# Substitutions in a minibinder against phosphinothricin acetyltransferase

The target was a bacterial phosphinothricin acetyltransferase: MNSIINVRNANEADLPAILHIYNDAILNTTAVYSEQPHTPEMRQAWYQDRIDNGFPVLVAETGGKIAGFCTYGHFRIWPCYRYTVEHSVYIDPVFQGQGISKLLLRPLIDIARKNGIHAVIAGIDSENQISYHLHQSLGFRQVAHFKEVGFKFNRWLDLLFMQLLLEEQN

The starting minibinder was: MSLIEELERVVKTSKSIEELLERLERVLRRRGFFVRVDRLDPNKAVILARNRSGRRLELEIRYDEENGEFQVVVFDEDYFAR

The predicted pose of the binder on its target:
């Protein structure tokens, strides 16, 4: 079946789909180390915060549905981290296994480079081999393994950090 | 019909990469875009499109010979303007 995927900026009309995807990750996976689903008001506030800080929010749309979204934001809030961001990417389970994460992350990294970002960090659950190999394919390298720093589904979780160092644009 | 809906119809109904590229270019030009088509190899192409208001699109086209299918990704590069 021929396919088309549209990668673009999110807008407010996308927030219900973004919320659904994020809450699925909260409730059913270890992609988010949290247990309480977000409300529409919390997701609206999250979106406004991204816009206010100049952080991108991208969606992948196919067949009239939002297949996934990604963003980046502060790695840490202290000013000397201002050139380092942490990104996240989430794909609706119905659309997983189609390479959509890479289609979202490629332009996100390009935006980071154009915005003068020096380092991009990804936090990845240690058991998520698919995400690990995806990030390696984009040039990320593992830089940390934090043992048993998360607790979810009645078990301890190890967190990996992977890092991409961006070349300066002249 | 929106631009992306029209592009989707073209992708869903095209039978060869030559037909697909011609039809995509025609839709984009009719919508006011200046279009460049770069054929990278028999199974891959890139379309770059820009209109007078500065909106930029990059279309990546791949033909999957094993399955006989097109895969098209539209990057709506307006996100670089923020």

All structures and binding outcomes here were predicted computationally, and none was measured in an experiment.

## R62K/E77L

Neither Arg62, in the binder's third strand, nor Glu77, in its C-terminal loop, had a steady target contact. The variant scored above the starting design and became the incumbent. Lys62 made no lasting contact, but Leu77 nestled against target Val7, Arg8, Leu58 and Pro107. Covering this largely nonpolar patch probably helped, though the substitutions were not tested separately.

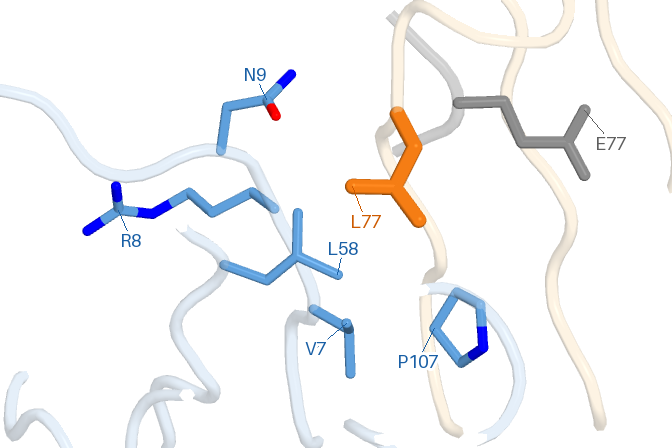
E77L beside target Val7, Arg8, Leu58 and Pro107, with the old side chain gray, the new one orange and target residues blue. Dashes in these pictures mark polar contacts in a single prediction; the text counts only contacts that most of the models share.

## E69R/V72R

In the binder's fourth strand, Glu69 touched target Met1 and hydrogen-bonded to its backbone. Val72 paired backbones with target Ser3 and Ile5 and leaned on target Ile4. This variant scored far below the incumbent. It could not be placed reliably, so its contacts were unknown, but long, charged side chains may have disrupted the strand pairing.

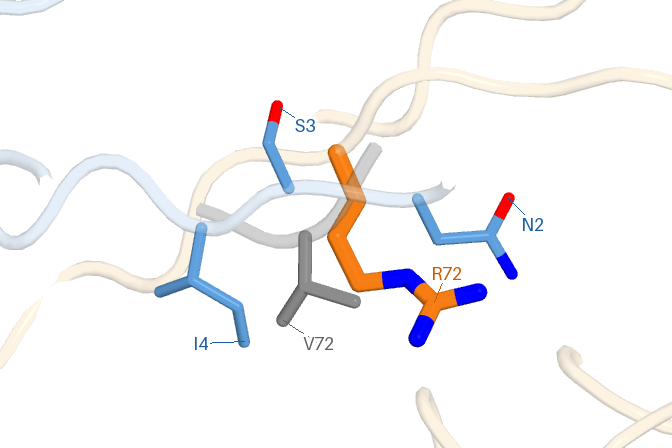
V72R with target Asn2, Ser3 and Ile4.

## E8A/K12A/Q71H

In the binder's first helix, Glu8 rested on target Ile4 and Lys12 grazed target Asn2, while Gln71 in the fourth strand brushed target Ser3. Expected to be a stronger binder, the variant became the incumbent. Both alanines made only faint contact, and His71 hydrogen-bonded to Ser3. That bond may have secured the strand, although the alanines could also have contributed.

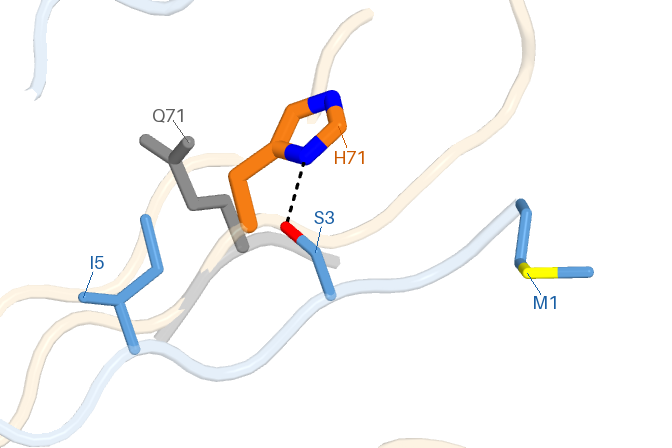
Q71H with target Met1, Ser3 and Ile5.

## F70L/V73I/L77M

Binder Phe70 lay against target Asn2, its backbone bonding to Asn2 and Ser3. Val73 touched target Leu103, and Leu77 touched target Arg8 and Pro107. The variant scored about level with the incumbent and was set aside. Leu70 kept the old contacts, Ile73 added target Ile5, Met77 added target Val7 and Leu58, and binder Ser14 gained a backbone bond to Asn2. Similar nonpolar residues seemed tolerated, but the extra contacts brought no net benefit.

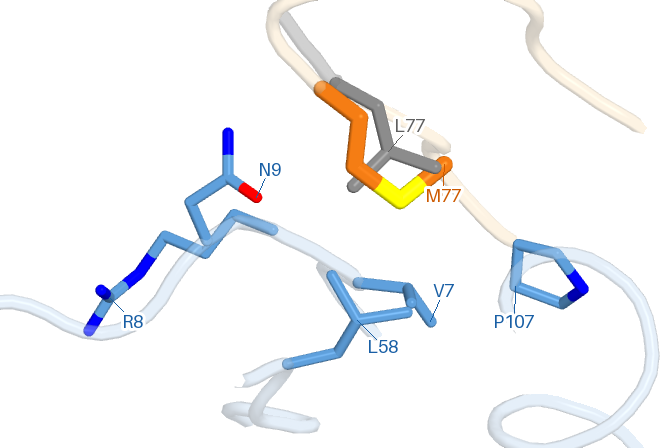
L77M with target Val7, Arg8, Leu58 and Pro107.

## D76I/L77F

Binder Asp76 paired backbones with target Val7, while Leu77 sat on target Arg8 and Pro107. The result was expected to be a much weaker binder. Ile76 kept the pairing and reached target Asn6 and Arg8, but Phe77 found no steady contact, and binder Arg56 came near the like-charged target Lys114. Losing the leucine's fit plausibly contributed.

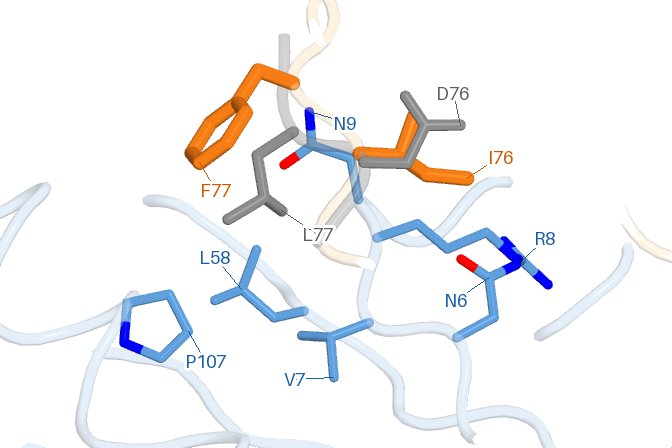
D76I/L77F with target Asn6, Val7, Arg8, Leu58 and Pro107.

## L7I/V11R/L77E

Binder Leu7 skimmed target Ile4, while Val11 pressed on it and made a backbone bond to target Asn2. Leu77 met target Arg8 and Pro107. The combination scored far below the incumbent. Ile7 and Arg11 both contacted target Ile4, but Glu77 disengaged, and contacts with target Met1 and backbone bonds to Asn2 disappeared. Putting charges at nonpolar sites probably loosened both ends of the interface.

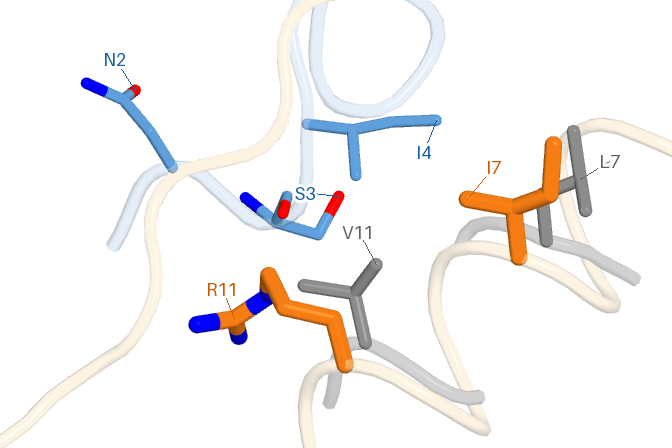
L7I/V11R with target Asn2, Ser3 and Ile4.

## I4M/A81N

The binder's Ile4 lay against the target's Ile4 and Asn6, whereas binder Ala81 had no steady partner. Predicted binding was essentially unchanged, and the incumbent stayed. Met4 preserved the contacts, apparently an adequate nonpolar substitute, and Asn81 only grazed target Lys114.

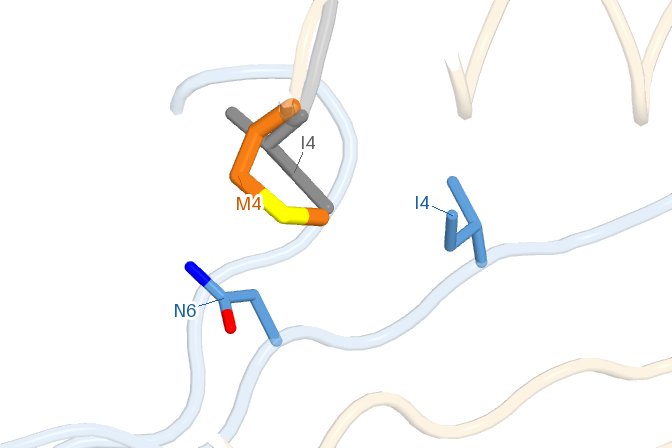
Binder I4M with target Ile4 and Asn6.

## V74L/L77W/Y79Q

Binder Val74 touched target Ile4 and paired backbones with target Ile5 and Val7. Leu77 rested on target Arg8 and Pro107, and Tyr79 brushed target Ile111 and Lys114. The variant scored far below the incumbent. Leu74 kept the pairing but traded target Ile4 for Asn6, Trp77 met target Pro107 and Asp110, and Gln79's backbone bonded to target Asn9. The larger residues at 74 and 77 may have fitted poorly.

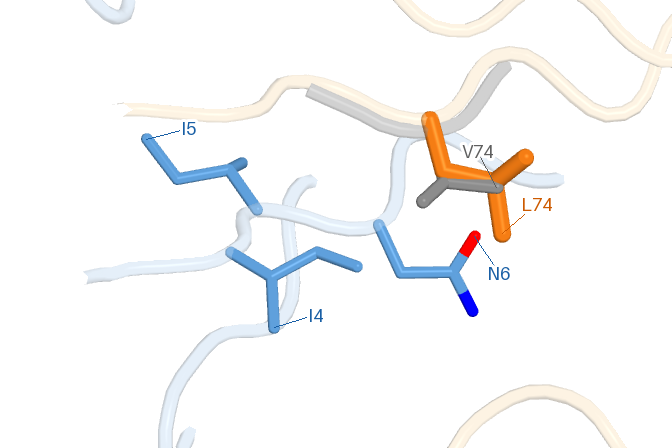
V74L with target Ile4, Ile5 and Asn6.

## V74T/R82W

Binder Val74 leaned on target Ile4, while the terminal Arg82 had no lasting contact. A weaker binder was expected from this pair. Trp82 stayed unengaged and Thr74 retained the backbone pairing, but target Ile4 lost contact with both Thr74 and the binder's Ile4. Threonine resembles valine in shape, so its polar hydroxyl was the likely problem.

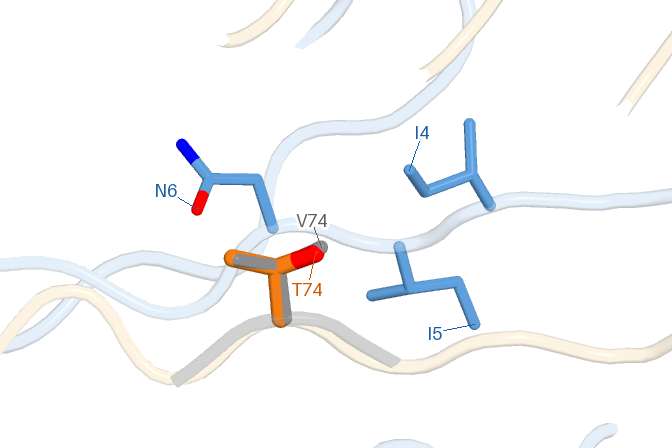
V74T with target Ile4, Ile5 and Asn6.

## E69H/V74F/F80I

Binder Glu69 held target Met1, Val74 touched target Ile4, and Phe80 had no steady partner. This variant scored far below the incumbent. His69 and Phe74 retained the old contacts, Phe74 added target Asn6, and Ile80 skimmed target Asn9. The contacts did not explain the drop, though a ring at 74 may have crowded the paired strands.

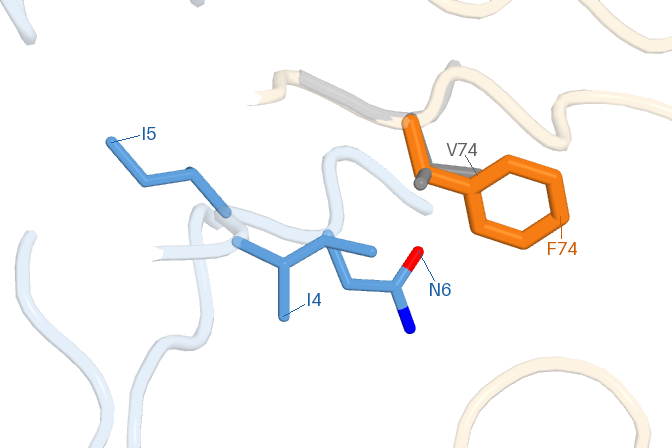
V74F with target Ile4, Ile5 and Asn6.

## F75I/D78E

Binder Phe75, ending the fourth strand, covered target Val7 and Pro107, while Asp78 grazed target Asn9. The variant was expected to be a weaker binder. Both replacements kept the same partners, leaving the cause unclear. Isoleucine perhaps covered the nonpolar surface less fully than the ring had.

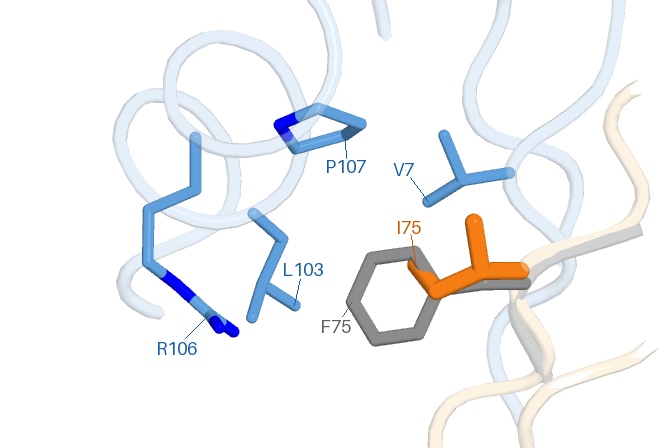
F75I with target Val7, Leu103, Arg106 and Pro107.

## L7N/F70M

Binder Leu7 lightly touched target Ile4, and Phe70 engaged target Asn2 and Ser3. The variant roughly tied with the incumbent and was not kept. Asn7 remained marginal and Met70 preserved the contacts. Binder Ser14 gained its bond to Asn2, while binder Ile4 left target Ile4. Position 70 hydrogen-bonded through its backbone, which may explain its tolerance of methionine.

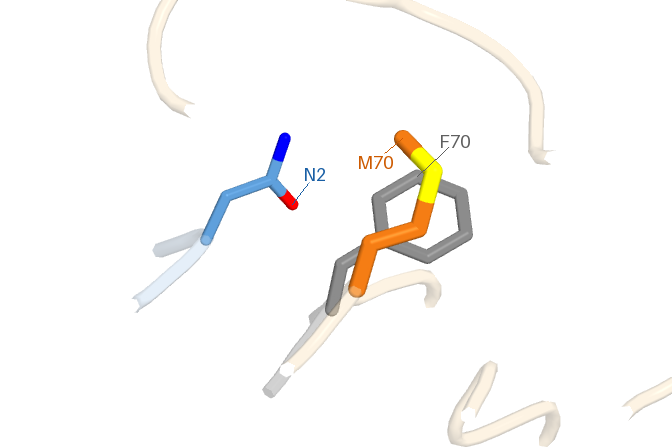
F70M with target Asn2.

## D41S/Y79I

Asp41, in the binder's first strand, had no steady contact, and Tyr79 brushed target Ile111 and Lys114. Predicted binding hardly moved, so the incumbent remained. Ser41 was also unengaged, while Ile79 settled against Ile111, a contact perhaps too peripheral to matter.

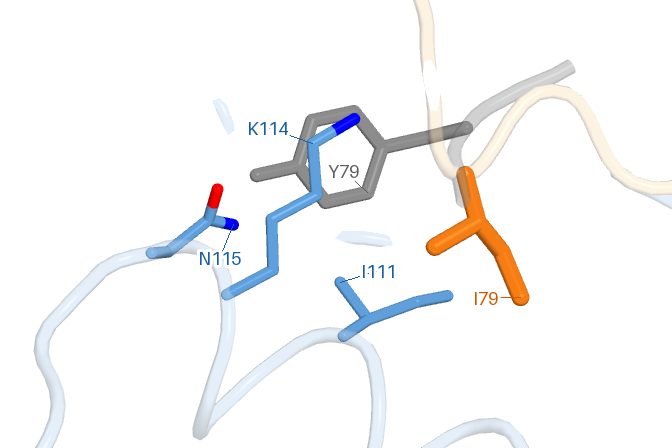
Y79I with target Ile111, Lys114 and Asn115.

## K44E/F70L

Lys44, in the binder's second strand, lacked a steady target partner, while Phe70 engaged target Asn2 and Ser3. The variant scored above the incumbent and replaced it. Glu44 made no lasting contact, Leu70 kept the old ones, and binder Ser14 gained a backbone bond to Asn2. Both Leu70 and that bond had appeared in F70L/V73I/L77M without net benefit, so contacts alone did not explain the gain. Glu44 may have acted indirectly.

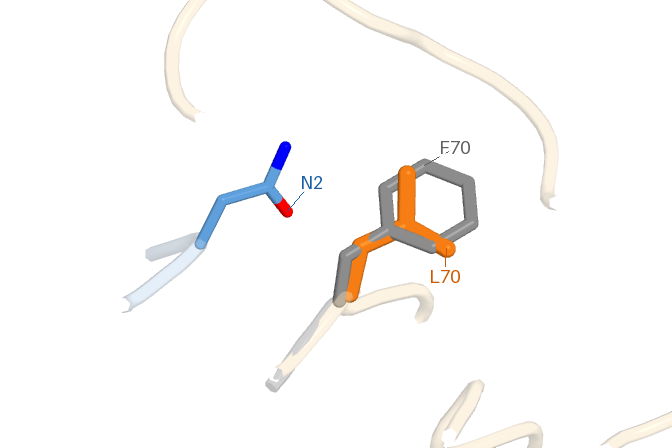
F70L with target Asn2.

## E60Q/V74S

Glu60, in the binder's third strand, formed a salt bridge with target Arg106, and Val74 rested on target Ile4. The variant was expected to be a far weaker binder. No dependable bound arrangement emerged. Removing the charge and putting a small polar residue at 74 probably weakened separate anchors, though their shares could not be distinguished.

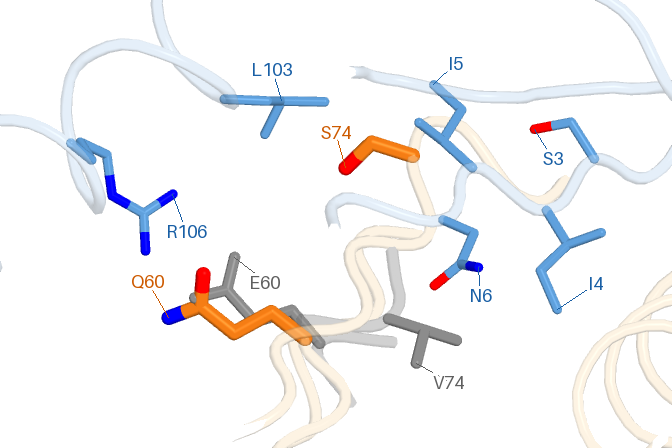
E60Q/V74S laid onto the earlier design's pose, with target Ile4, Ile5, Leu103 and Arg106.

## L70Y/V72M

Binder Leu70 engaged target Asn2 and Ser3, while Val72 paired with the target strand and touched its Ile4. These substitutions scored below the incumbent. Both new residues kept their partners, but binder Val11 left target Ile4 and Ser14 lost its bond to Asn2. Bulkier side chains may have nudged the first helix, outweighing gains such as a hydrogen bond from binder Tyr79 to target Asp110.

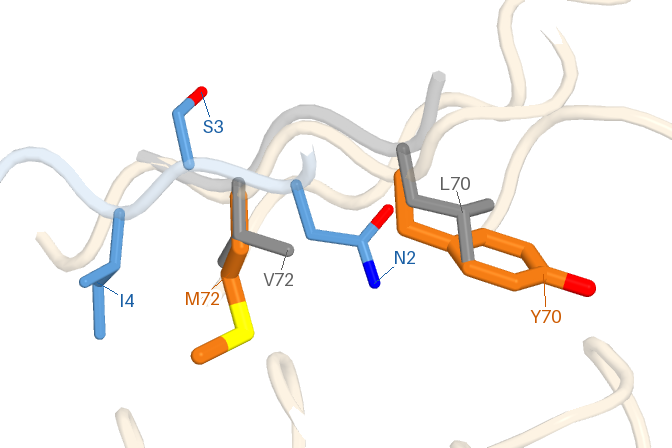
L70Y/V72M with target Asn2, Ser3 and Ile4.

## E60W/L70Y

Binder Glu60 paired its charge with target Arg106, and Leu70 lay against target Asn2. The prediction was for a weaker binder. Trp60 only grazed Arg106, and although Tyr70 kept the contacts, binder Ser14 again lost its bond. The missing salt bridge was a plausible cause, but tyrosine at 70 could have shared the blame.

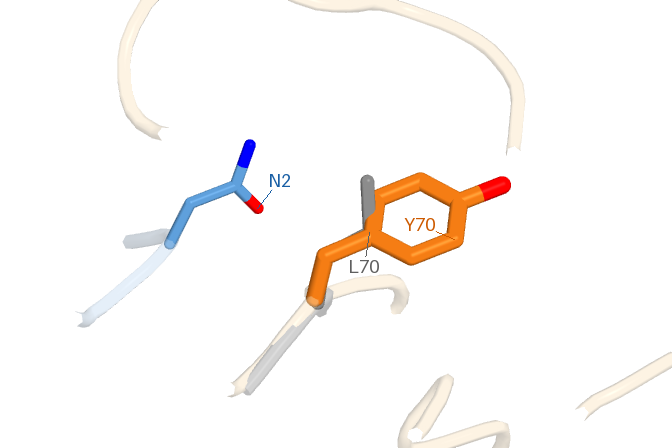
L70Y with target Asn2.

## V73T/D78S

Binder Val73 sat on target Leu103, and Asp78 skimmed target Asn9. The variant scored on a par with the incumbent, which was retained. Thr73 still touched Leu103, while Ser78 had no steady contact. Position 73 seemed to accept a hydroxyl more readily than 74, which pointed from the strand's opposite face.

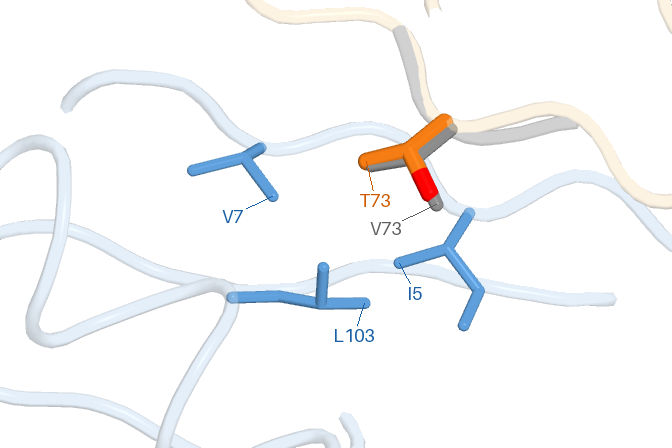
V73T with target Ile5, Val7 and Leu103.

## The final design and what this target wants

The best design carried E8A/K12A/K44E/R62K/F70L/Q71H/E77L and scored far above the start, with a confidently predicted interface.

Its sequence was: MSLIEELARVVATSKSIEELLERLERVLRRRGFFVRVDRLDPNEAVILARNRSGRRLELEIKYDEENGELHVVVFDLDYFAR

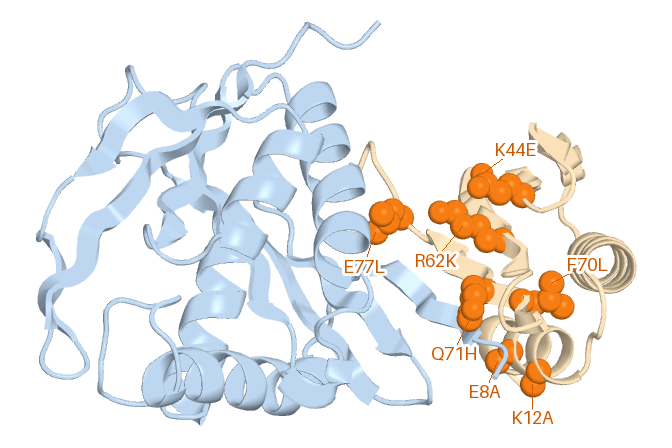
The final complex, with the target pale blue, the binder pale orange and side chains that differ from the start as orange spheres.

The predictions favored a binder whose residues 70, 72, 74 and 76 paired backbones with target Ser3, Ile5 and Val7. Compact nonpolar side chains at binder Ile4, Val11, Val72 and Val74 gathered around target Ile4. Valine looked especially well suited to 74, since every variant with a larger or more polar residue there scored lower, although each carried other substitutions too.

Farther along, the predictions favored the ring of binder Phe75 over target Val7, Leu103 and Pro107, and leucine or methionine at 77 against target Val7, Arg8, Leu58 and Pro107. The favored polar contacts joined binder Glu60 to target Arg106, His71 to target Ser3, and Glu69 to the backbone of target Met1. Binder positions 73, 78 and 79 appeared more forgiving, and 70 accepted leucine, methionine or phenylalanine.

Judging from combined substitutions, the binder features to avoid were arginine at 11 or 72, extra bulk at 72 or 74, polarity at 74, tyrosine at 70, acidic or aromatic residues at 77, and loss of the negative charge at 60.